Scientist: The starting design is an antibody Fv against bacterial primosomal replication protein N, with residues numbered sequentially along each chain.

Target sequence: MNRLQLTASVVERAAVRYTPAGVPIASATLQHRTEVVEAGIPRQVEMTIEAVAAGDASGRLEQCELGVETLFTGFLAKKSRNARTLVFHITALQDIGKD

Starting design: VH: QVQLVQSGAEVKKPGASVKVSCKASGYTITDYNTSWVRQAPGQGLEWMGVIFVSGSTTYAQKLQGRVTMTTDTSTSTAYMELRSLRSDDTAVYYCARLEGSGFDVWGQGTTVTVSS VL: DIQMTQSPSSLSASVGDRVTITCRASEDVYNILSWYQQKPGKAPKLLIYAADKLETGVPSRFSGSGSGTDFTLTISSLQPEDFATYYCQQLYDESTFGQGTKLEIK

Co-folded model of the target and the binder:
Amino acid sequence: MNRLQLTASVVERAAVRYTPAGVPIASATLQHRTEVVEAGIPRQVEMTIEAVAAGDASGRLEQCELGVETLFTGFLAKKSRNARTLVFHITALQDIGKD
Amino acid sequence: QVQLVQSGAEVKKPGASVKVSCKASGYTITDYNTSWVRQAPGQGLEWMGVIFVSGSTTYAQKLQGRVTMTTDTSTSTAYMELRSLRSDDTAVYYCARLEGSGFDVWGQGTTVTVSS
Amino acid sequence: DIQMTQSPSSLSASVGDRVTITCRASEDVYNILSWYQQKPGKAPKLLIYAADKLETGVPSRFSGSGSGTDFTLTISSLQPEDFATYYCQQLYDESTFGQGTKLEIK
């Protein structure tokens, strides 16, 4: 299983590109900030991660308001075979509402 | 009978331009994205670019600025023009129809020879 | 751009053999990969699209598998007409072909 859920906000995104078949591909940088407890010790987690979305998910990613916390679902993969950099492949997202 | 029929062989000098035509029969050229692929003698296949049904184009980065792809709906014909020709542009040039994620119909190829 | 590396560059095989050709992308291309067969003097012929979908009219001895960066074309029982050069192609970001694999009769 390779499934990631991450609360994050879009801080920048590239213009949508299209595959030769016309499939839209959107790319964005996500910012994540949270507090966690690890081994009984509170710590701050702050990071950015590169993300990509294809097809229907690309439109949803492109419509995200910059800086607004969103729940992203997808999987992780290497950017390239020889790189250590990971890319978050977004397959779904949902607004984080207050109820 | 779906097919793509290309224009005939061309011999050019360095610095010239070439324009290859690709006529669709059995379908309307503007209902599909059309791509161009070339193959130098004894070498592999090289993608050159695509013209979308919208008329938008995407060209291989190495050819950006030297290539223009167009379509003519009235004749159901695609065109590829390559400018500022060099000897390493000598190749067989193919047009191909893009269906989903593959090129399912190919032209017969057009040999372009660039020599002094 | 995304580099596609085929393995092997050439191989010799006998009729009836099972043949496997691999293709490796320098970046993730999802399943947006196709396989082609080309005989001398002829245009390429589509065999497999979307990594594992058999094109209409292509014999069922051909199959494709993989996703992401690692892909395989398999010929389950080689026939005399299968001696050709095979190419993979990614269509995820622009497009690039593998360098080709020449399959020769042993």

How does it sit?

Colleague: All structures and outcomes here are computed, and none of these antibodies has been made or assayed. Heavy V50, F52 and L98 and light L91 surround the target's loop residue P20, whose backbone takes a hydrogen bond from heavy N33. Light Y92 lies against target R17 and I25, and light Y30 meets target H89. Salt bridges join light D93 to target R17 and light D70 to target R81.

Scientist: Trial 1 is heavy S101D, at a CDR-H3 serine with no steady target contact. What happens?

Colleague: Predicted binding is weaker. The variant has no reliable placement on the target, and the contacts don't explain the loss.

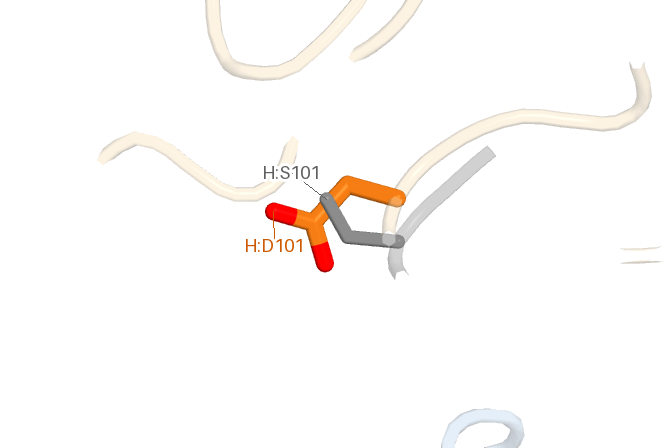
Heavy S101D, with the old side chain gray and the new one orange; target residues, blue in close-ups, are too distant to appear. The close-ups each come from a single predicted structure, whose polar contacts are dashed; the text follows the consensus of the predictions, so the two can differ.

Scientist: Trial 2 is light D28S/L91Y. The aspartate grazes target A77, K78, K79 and H89, and the leucine rests on target P20.

Colleague: The pair weakens predicted binding and leaves the pose uncertain. Losing a negative charge near the lysines or crowding the proline could each be responsible.

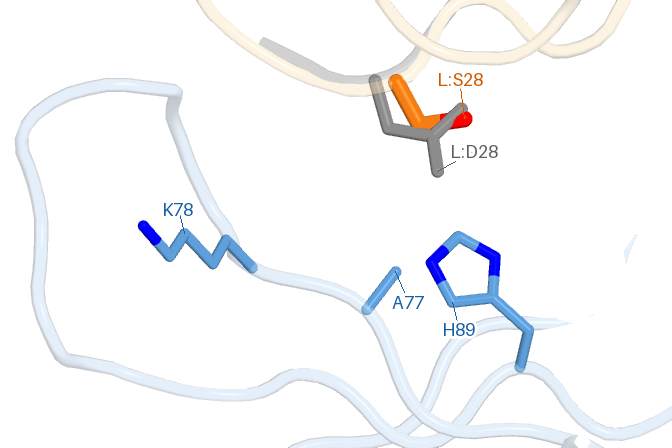
Light D28S, laid onto the earlier design's pose, with target A77, K78 and H89.

Scientist: Trial 3 combines heavy S54G with light Y30R. The serine has no lasting contact, while the tyrosine touches and hydrogen-bonds to target H89.

Colleague: Binding is predicted to be weaker, with no dependable pose. Arginine may suit the histidine poorly, or glycine may loosen CDR-H2; the effects can't be separated.

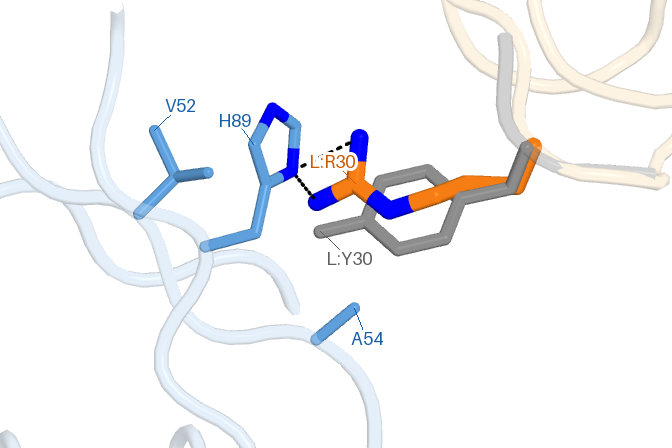
Light Y30R with target V52, A54 and H89.

Scientist: What about trial 4, light D28I, replacing only the aspartate that skims target K78, K79 and their neighbours?

Colleague: Predicted binding weakens. The new contacts are uncertain, but a carboxylate plausibly suits those lysines better than a hydrocarbon does.

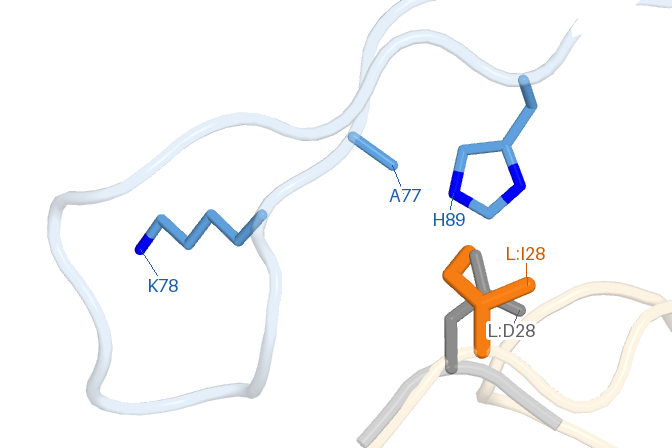
Light D28I with target A77, K78 and H89.

Scientist: Trial 5 is light Y30F/I32T. The tyrosine hydrogen-bonds to target H89, and the isoleucine has no consistent partner.

Colleague: This gives weaker predicted binding and no trustworthy pose. Phenylalanine lacks the hydroxyl, and threonine is smaller and more polar than isoleucine; either change might matter.

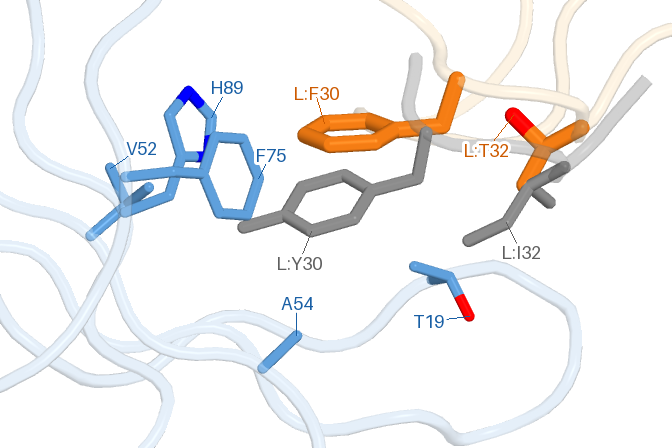
Light Y30F/I32T with target T19, V52, A54, F75 and H89.

Scientist: Trial 6 pairs heavy N33I with light L91W. Both old residues meet target P20, the asparagine by a hydrogen bond and the leucine by packing.

Colleague: The prediction is weaker binding, and the arrangement is unresolved. Isoleucine's side chain cannot hydrogen-bond and tryptophan may be too bulky, though neither is tried alone. The starting design remains the parent sequence.

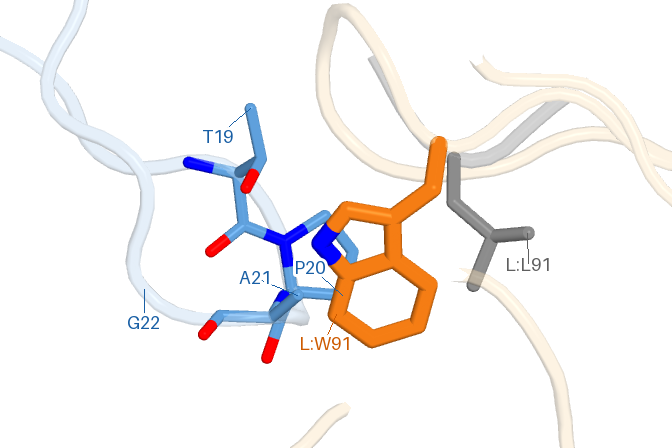
Light L91W, laid onto the earlier design's pose, with target T19, P20, A21 and G22.

Scientist: Trial 7 is heavy L98I, in CDR-H3, where leucine lies against target P20 and A21.

Colleague: Predicted binding is stronger, and this becomes the parent sequence. Isoleucine touches the same residues, so the contacts don't explain the gain. Perhaps branching nearer the backbone fits the loop more snugly.

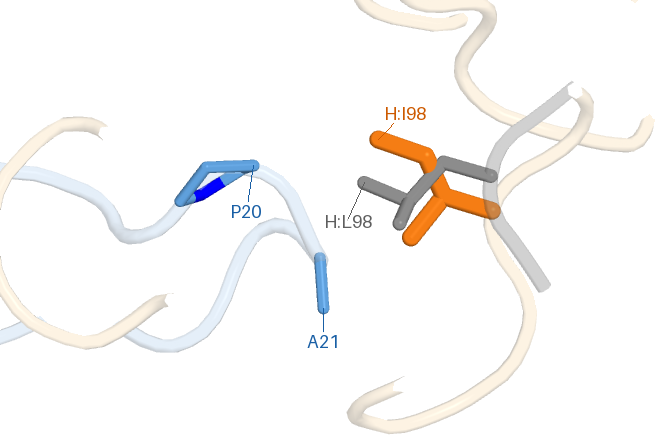
Heavy L98I with target P20 and A21.

Scientist: Trial 8, light E94R, reverses a CDR-L3 charge that only brushes target P20. Does it matter?

Colleague: Predicted binding is about the same, so the mutation isn't kept. Arginine also just brushes the proline, suggesting that charge matters little here.

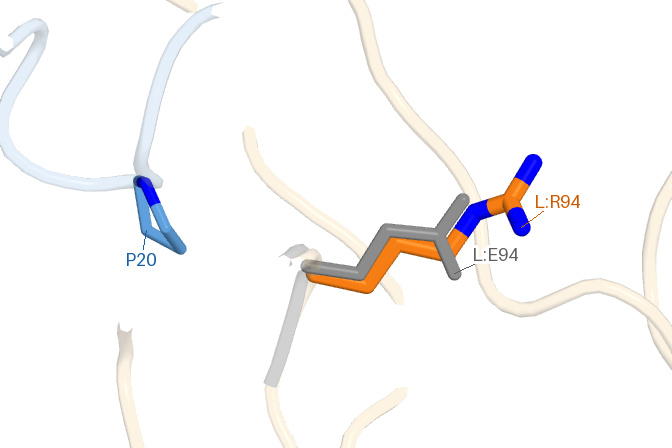
Light E94R with target P20.

Scientist: Trial 9 is light E55Q, at a CDR-L2 glutamate without a regular target contact.

Colleague: There is essentially no change in predicted binding, and the parent sequence stays. Glutamine finds no partner either, probably because the position lies outside the interface.

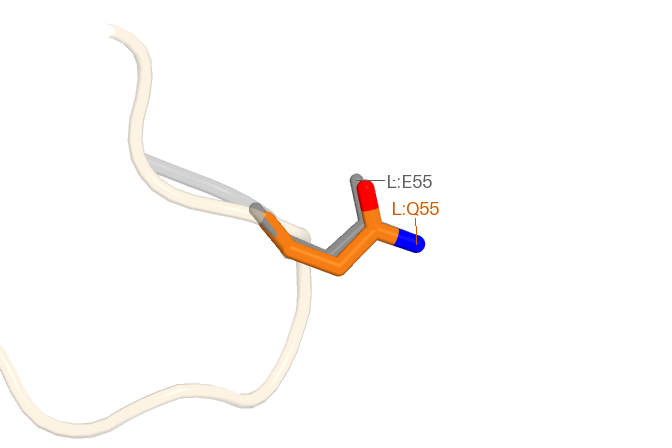
Light E55Q, with no target residue near enough to draw.

Scientist: In trial 10, heavy V50N replaces the CDR-H2 valine that sits against target P20.

Colleague: Predicted binding is far weaker, so valine stays. No reliable pose emerges, but a polar amide is probably a poor substitute against proline's nonpolar ring.

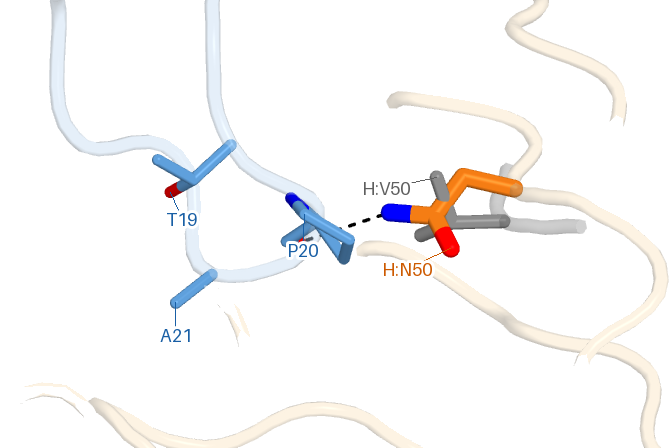
Heavy V50N with target T19, P20 and A21.

Scientist: And trial 11, light S95G? That CDR-L3 serine scarcely reaches target P20.

Colleague: Predicted binding holds about level, and the mutation is left behind. Glycine's contact is equally marginal, so the serine side chain seems to contribute little.

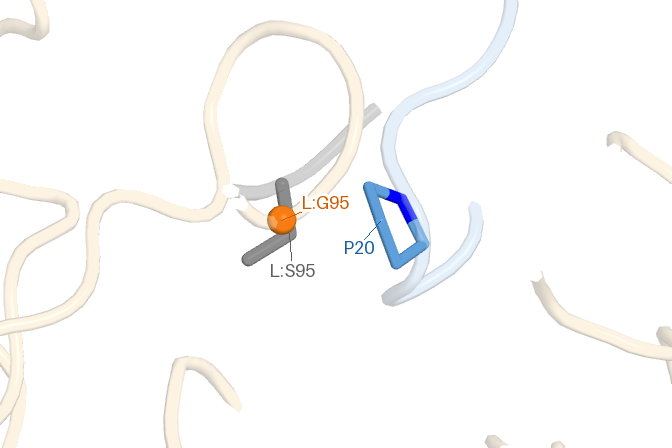
Light S95G with target P20.

Scientist: Trial 12 is light D28N/Y30F, changing the aspartate near target K78 and K79 and the tyrosine bonded to target H89.

Colleague: Weaker binding is predicted, with an uncertain pose, so neither is kept. Shapes are largely preserved, which points to the missing charge, the missing hydroxyl or both.

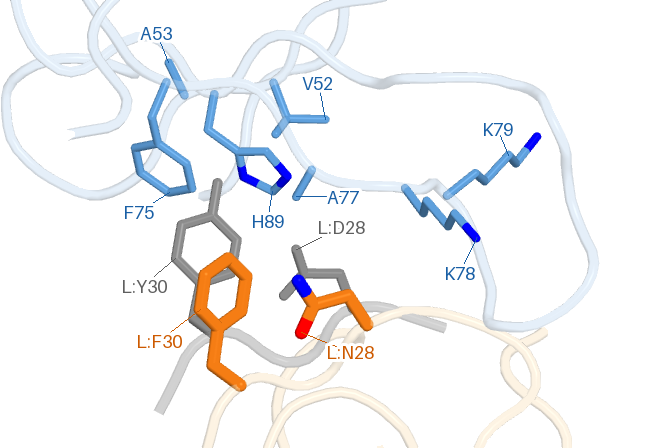
Light D28N/Y30F with target residues including K78, K79 and H89.

Scientist: Trial 13 is light I32F, at the CDR-L1 isoleucine that has no steady hold on the target.

Colleague: It strengthens predicted binding and joins heavy L98I in the parent sequence. Phenylalanine settles against target V23, although heavy F52 loses contact with target G22. The longer side chain probably reaches a nonpolar surface that isoleucine cannot.

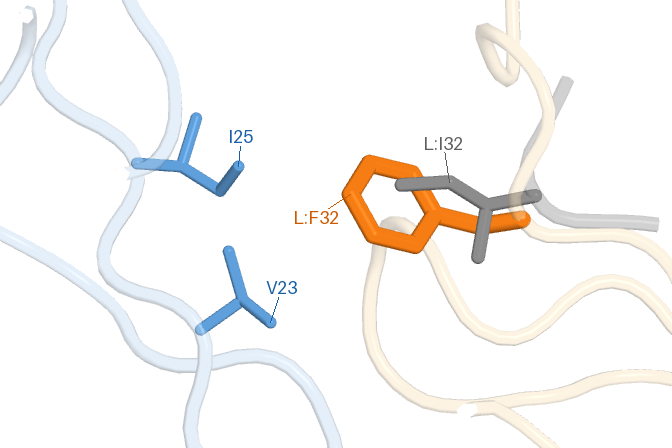
Light I32F with target V23 and I25.

Scientist: Trial 14, heavy N33Y, replaces the CDR-H1 asparagine that hydrogen-bonds to the backbone of target P20.

Colleague: Predicted binding is much weaker, and the mutation is dropped. Tyrosine lies against target A21 and G22, and heavy W47 now meets target P20. However, the hydrogen bond disappears, as do contacts that heavy F52 makes with target Y18 and T19 in the parent sequence. The large ring seems to disturb how the loop sits, at a cost the new packing cannot repay.

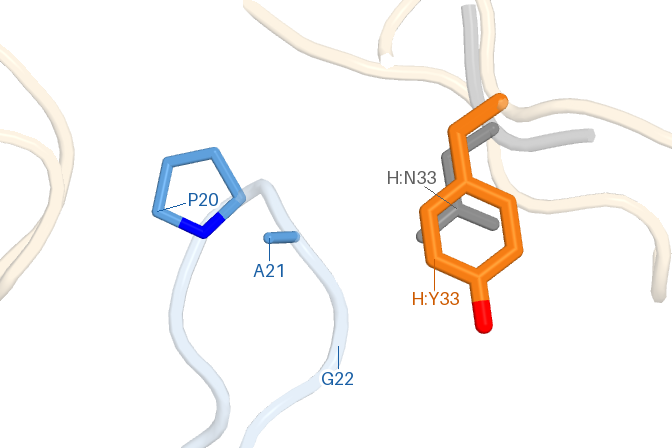
Heavy N33Y with target P20, A21 and G22.

Scientist: Trial 15 is light F32Y, adding a hydroxyl to the ring resting on target V23.

Colleague: That makes predicted binding far weaker, so phenylalanine stays. Tyrosine only grazes target V23 and A54, though heavy F52 regains target G22 and light E27 picks up target S80. The hydroxyl probably fits this nonpolar patch poorly and displaces the ring.

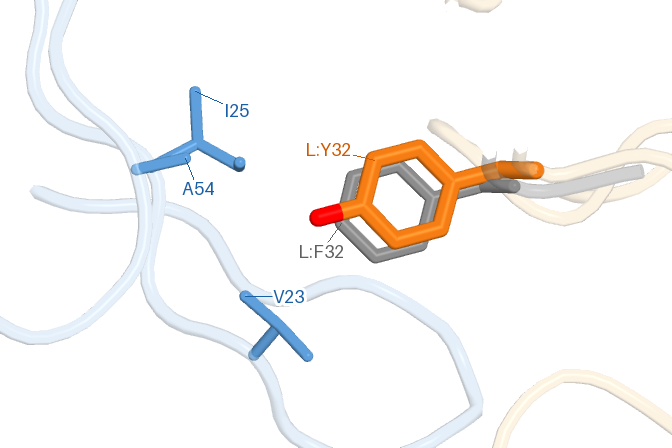
Light F32Y with target V23, I25 and A54.

Scientist: Trial 16 is light Y30L/E94R. In the parent sequence, the tyrosine touches target V52 and H89 and hydrogen-bonds to the latter, while the glutamate skims target P20.

Colleague: Predicted binding is stronger, and both mutations enter the parent sequence. Leucine keeps the packing against target H89 without the hydrogen bond, and arginine hardly touches target P20. Light E94R alone makes little difference in an earlier background, so a better leucine fit is the likelier cause, but light Y30L is never isolated. The hydrogen bond appears dispensable here.

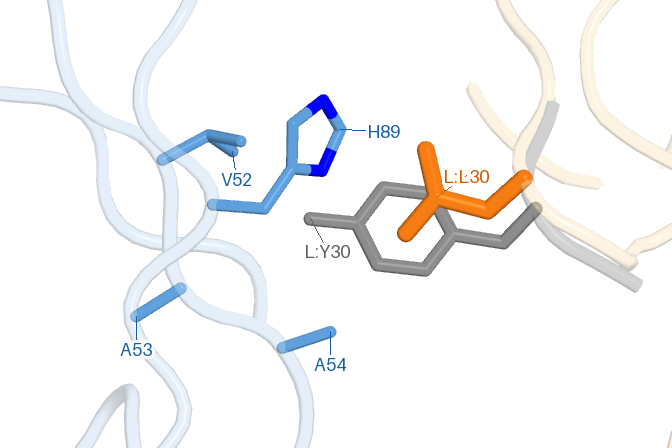
Light Y30L with target V52, A53, A54 and H89.

Scientist: Trial 17 puts light E55Q into this parent sequence, where the glutamate still lacks a steady contact.

Colleague: Predicted binding is practically unchanged, so glutamate stays. Glutamine again seems too far from the target to matter.

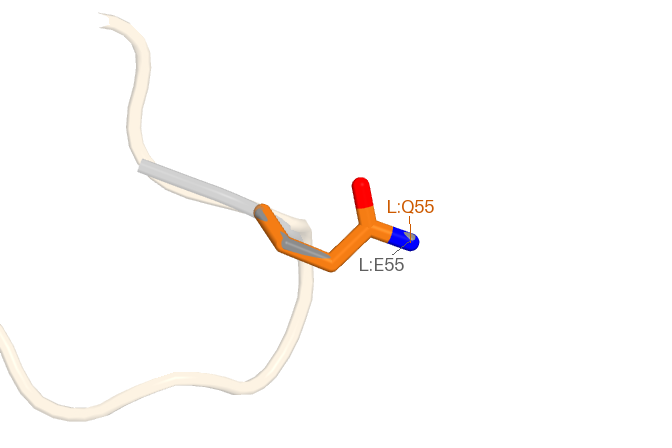
Light E55Q, with no target residue within drawing range.

Scientist: Which design is best overall?

Colleague: The one carrying heavy L98I and light Y30L/I32F/E94R. Its predicted binding is far stronger than the starting design's, and its interface is modelled with confidence.

Final design: VH: QVQLVQSGAEVKKPGASVKVSCKASGYTITDYNTSWVRQAPGQGLEWMGVIFVSGSTTYAQKLQGRVTMTTDTSTSTAYMELRSLRSDDTAVYYCARIEGSGFDVWGQGTTVTVSS VL: DIQMTQSPSSLSASVGDRVTITCRASEDVLNFLSWYQQKPGKAPKLLIYAADKLETGVPSRFSGSGSGTDFTLTISSLQPEDFATYYCQQLYDRSTFGQGTKLEIK

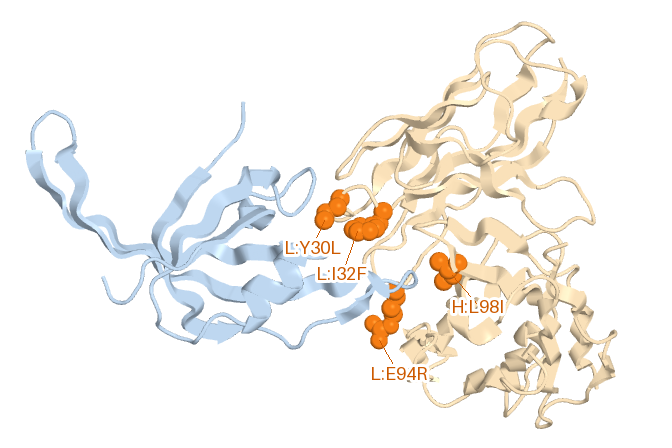
The whole final complex, with the target pale blue, the binder pale orange and side chains that differ from the start as orange spheres.

Scientist: So what does this target want from a binder?

Colleague: The predictions favor a close, mostly nonpolar fit around target P20: valine at heavy 50, phenylalanine at heavy 52 and isoleucine at heavy 98, with a small hydrogen-bond donor, asparagine, at heavy 33. They also favor phenylalanine at light 32 against target V23 and, less certainly, leucine at light 30 against target H89.

Aspartate is preferred at light 28, near the target's lysines, although its hydrogen bond to target K79 in the final design runs between backbones. Light Y92 and D93 hold target R17, and light D70 pairs with target R81, but no trial varies them.

The largest predicted losses show what to avoid: a polar amide at heavy 50, a bulky ring at heavy 33 and a hydroxyl on the ring at light 32. Aspartate at heavy 101 is also disfavored, while the single mutations at light 55, 94 and 95 make little predicted difference.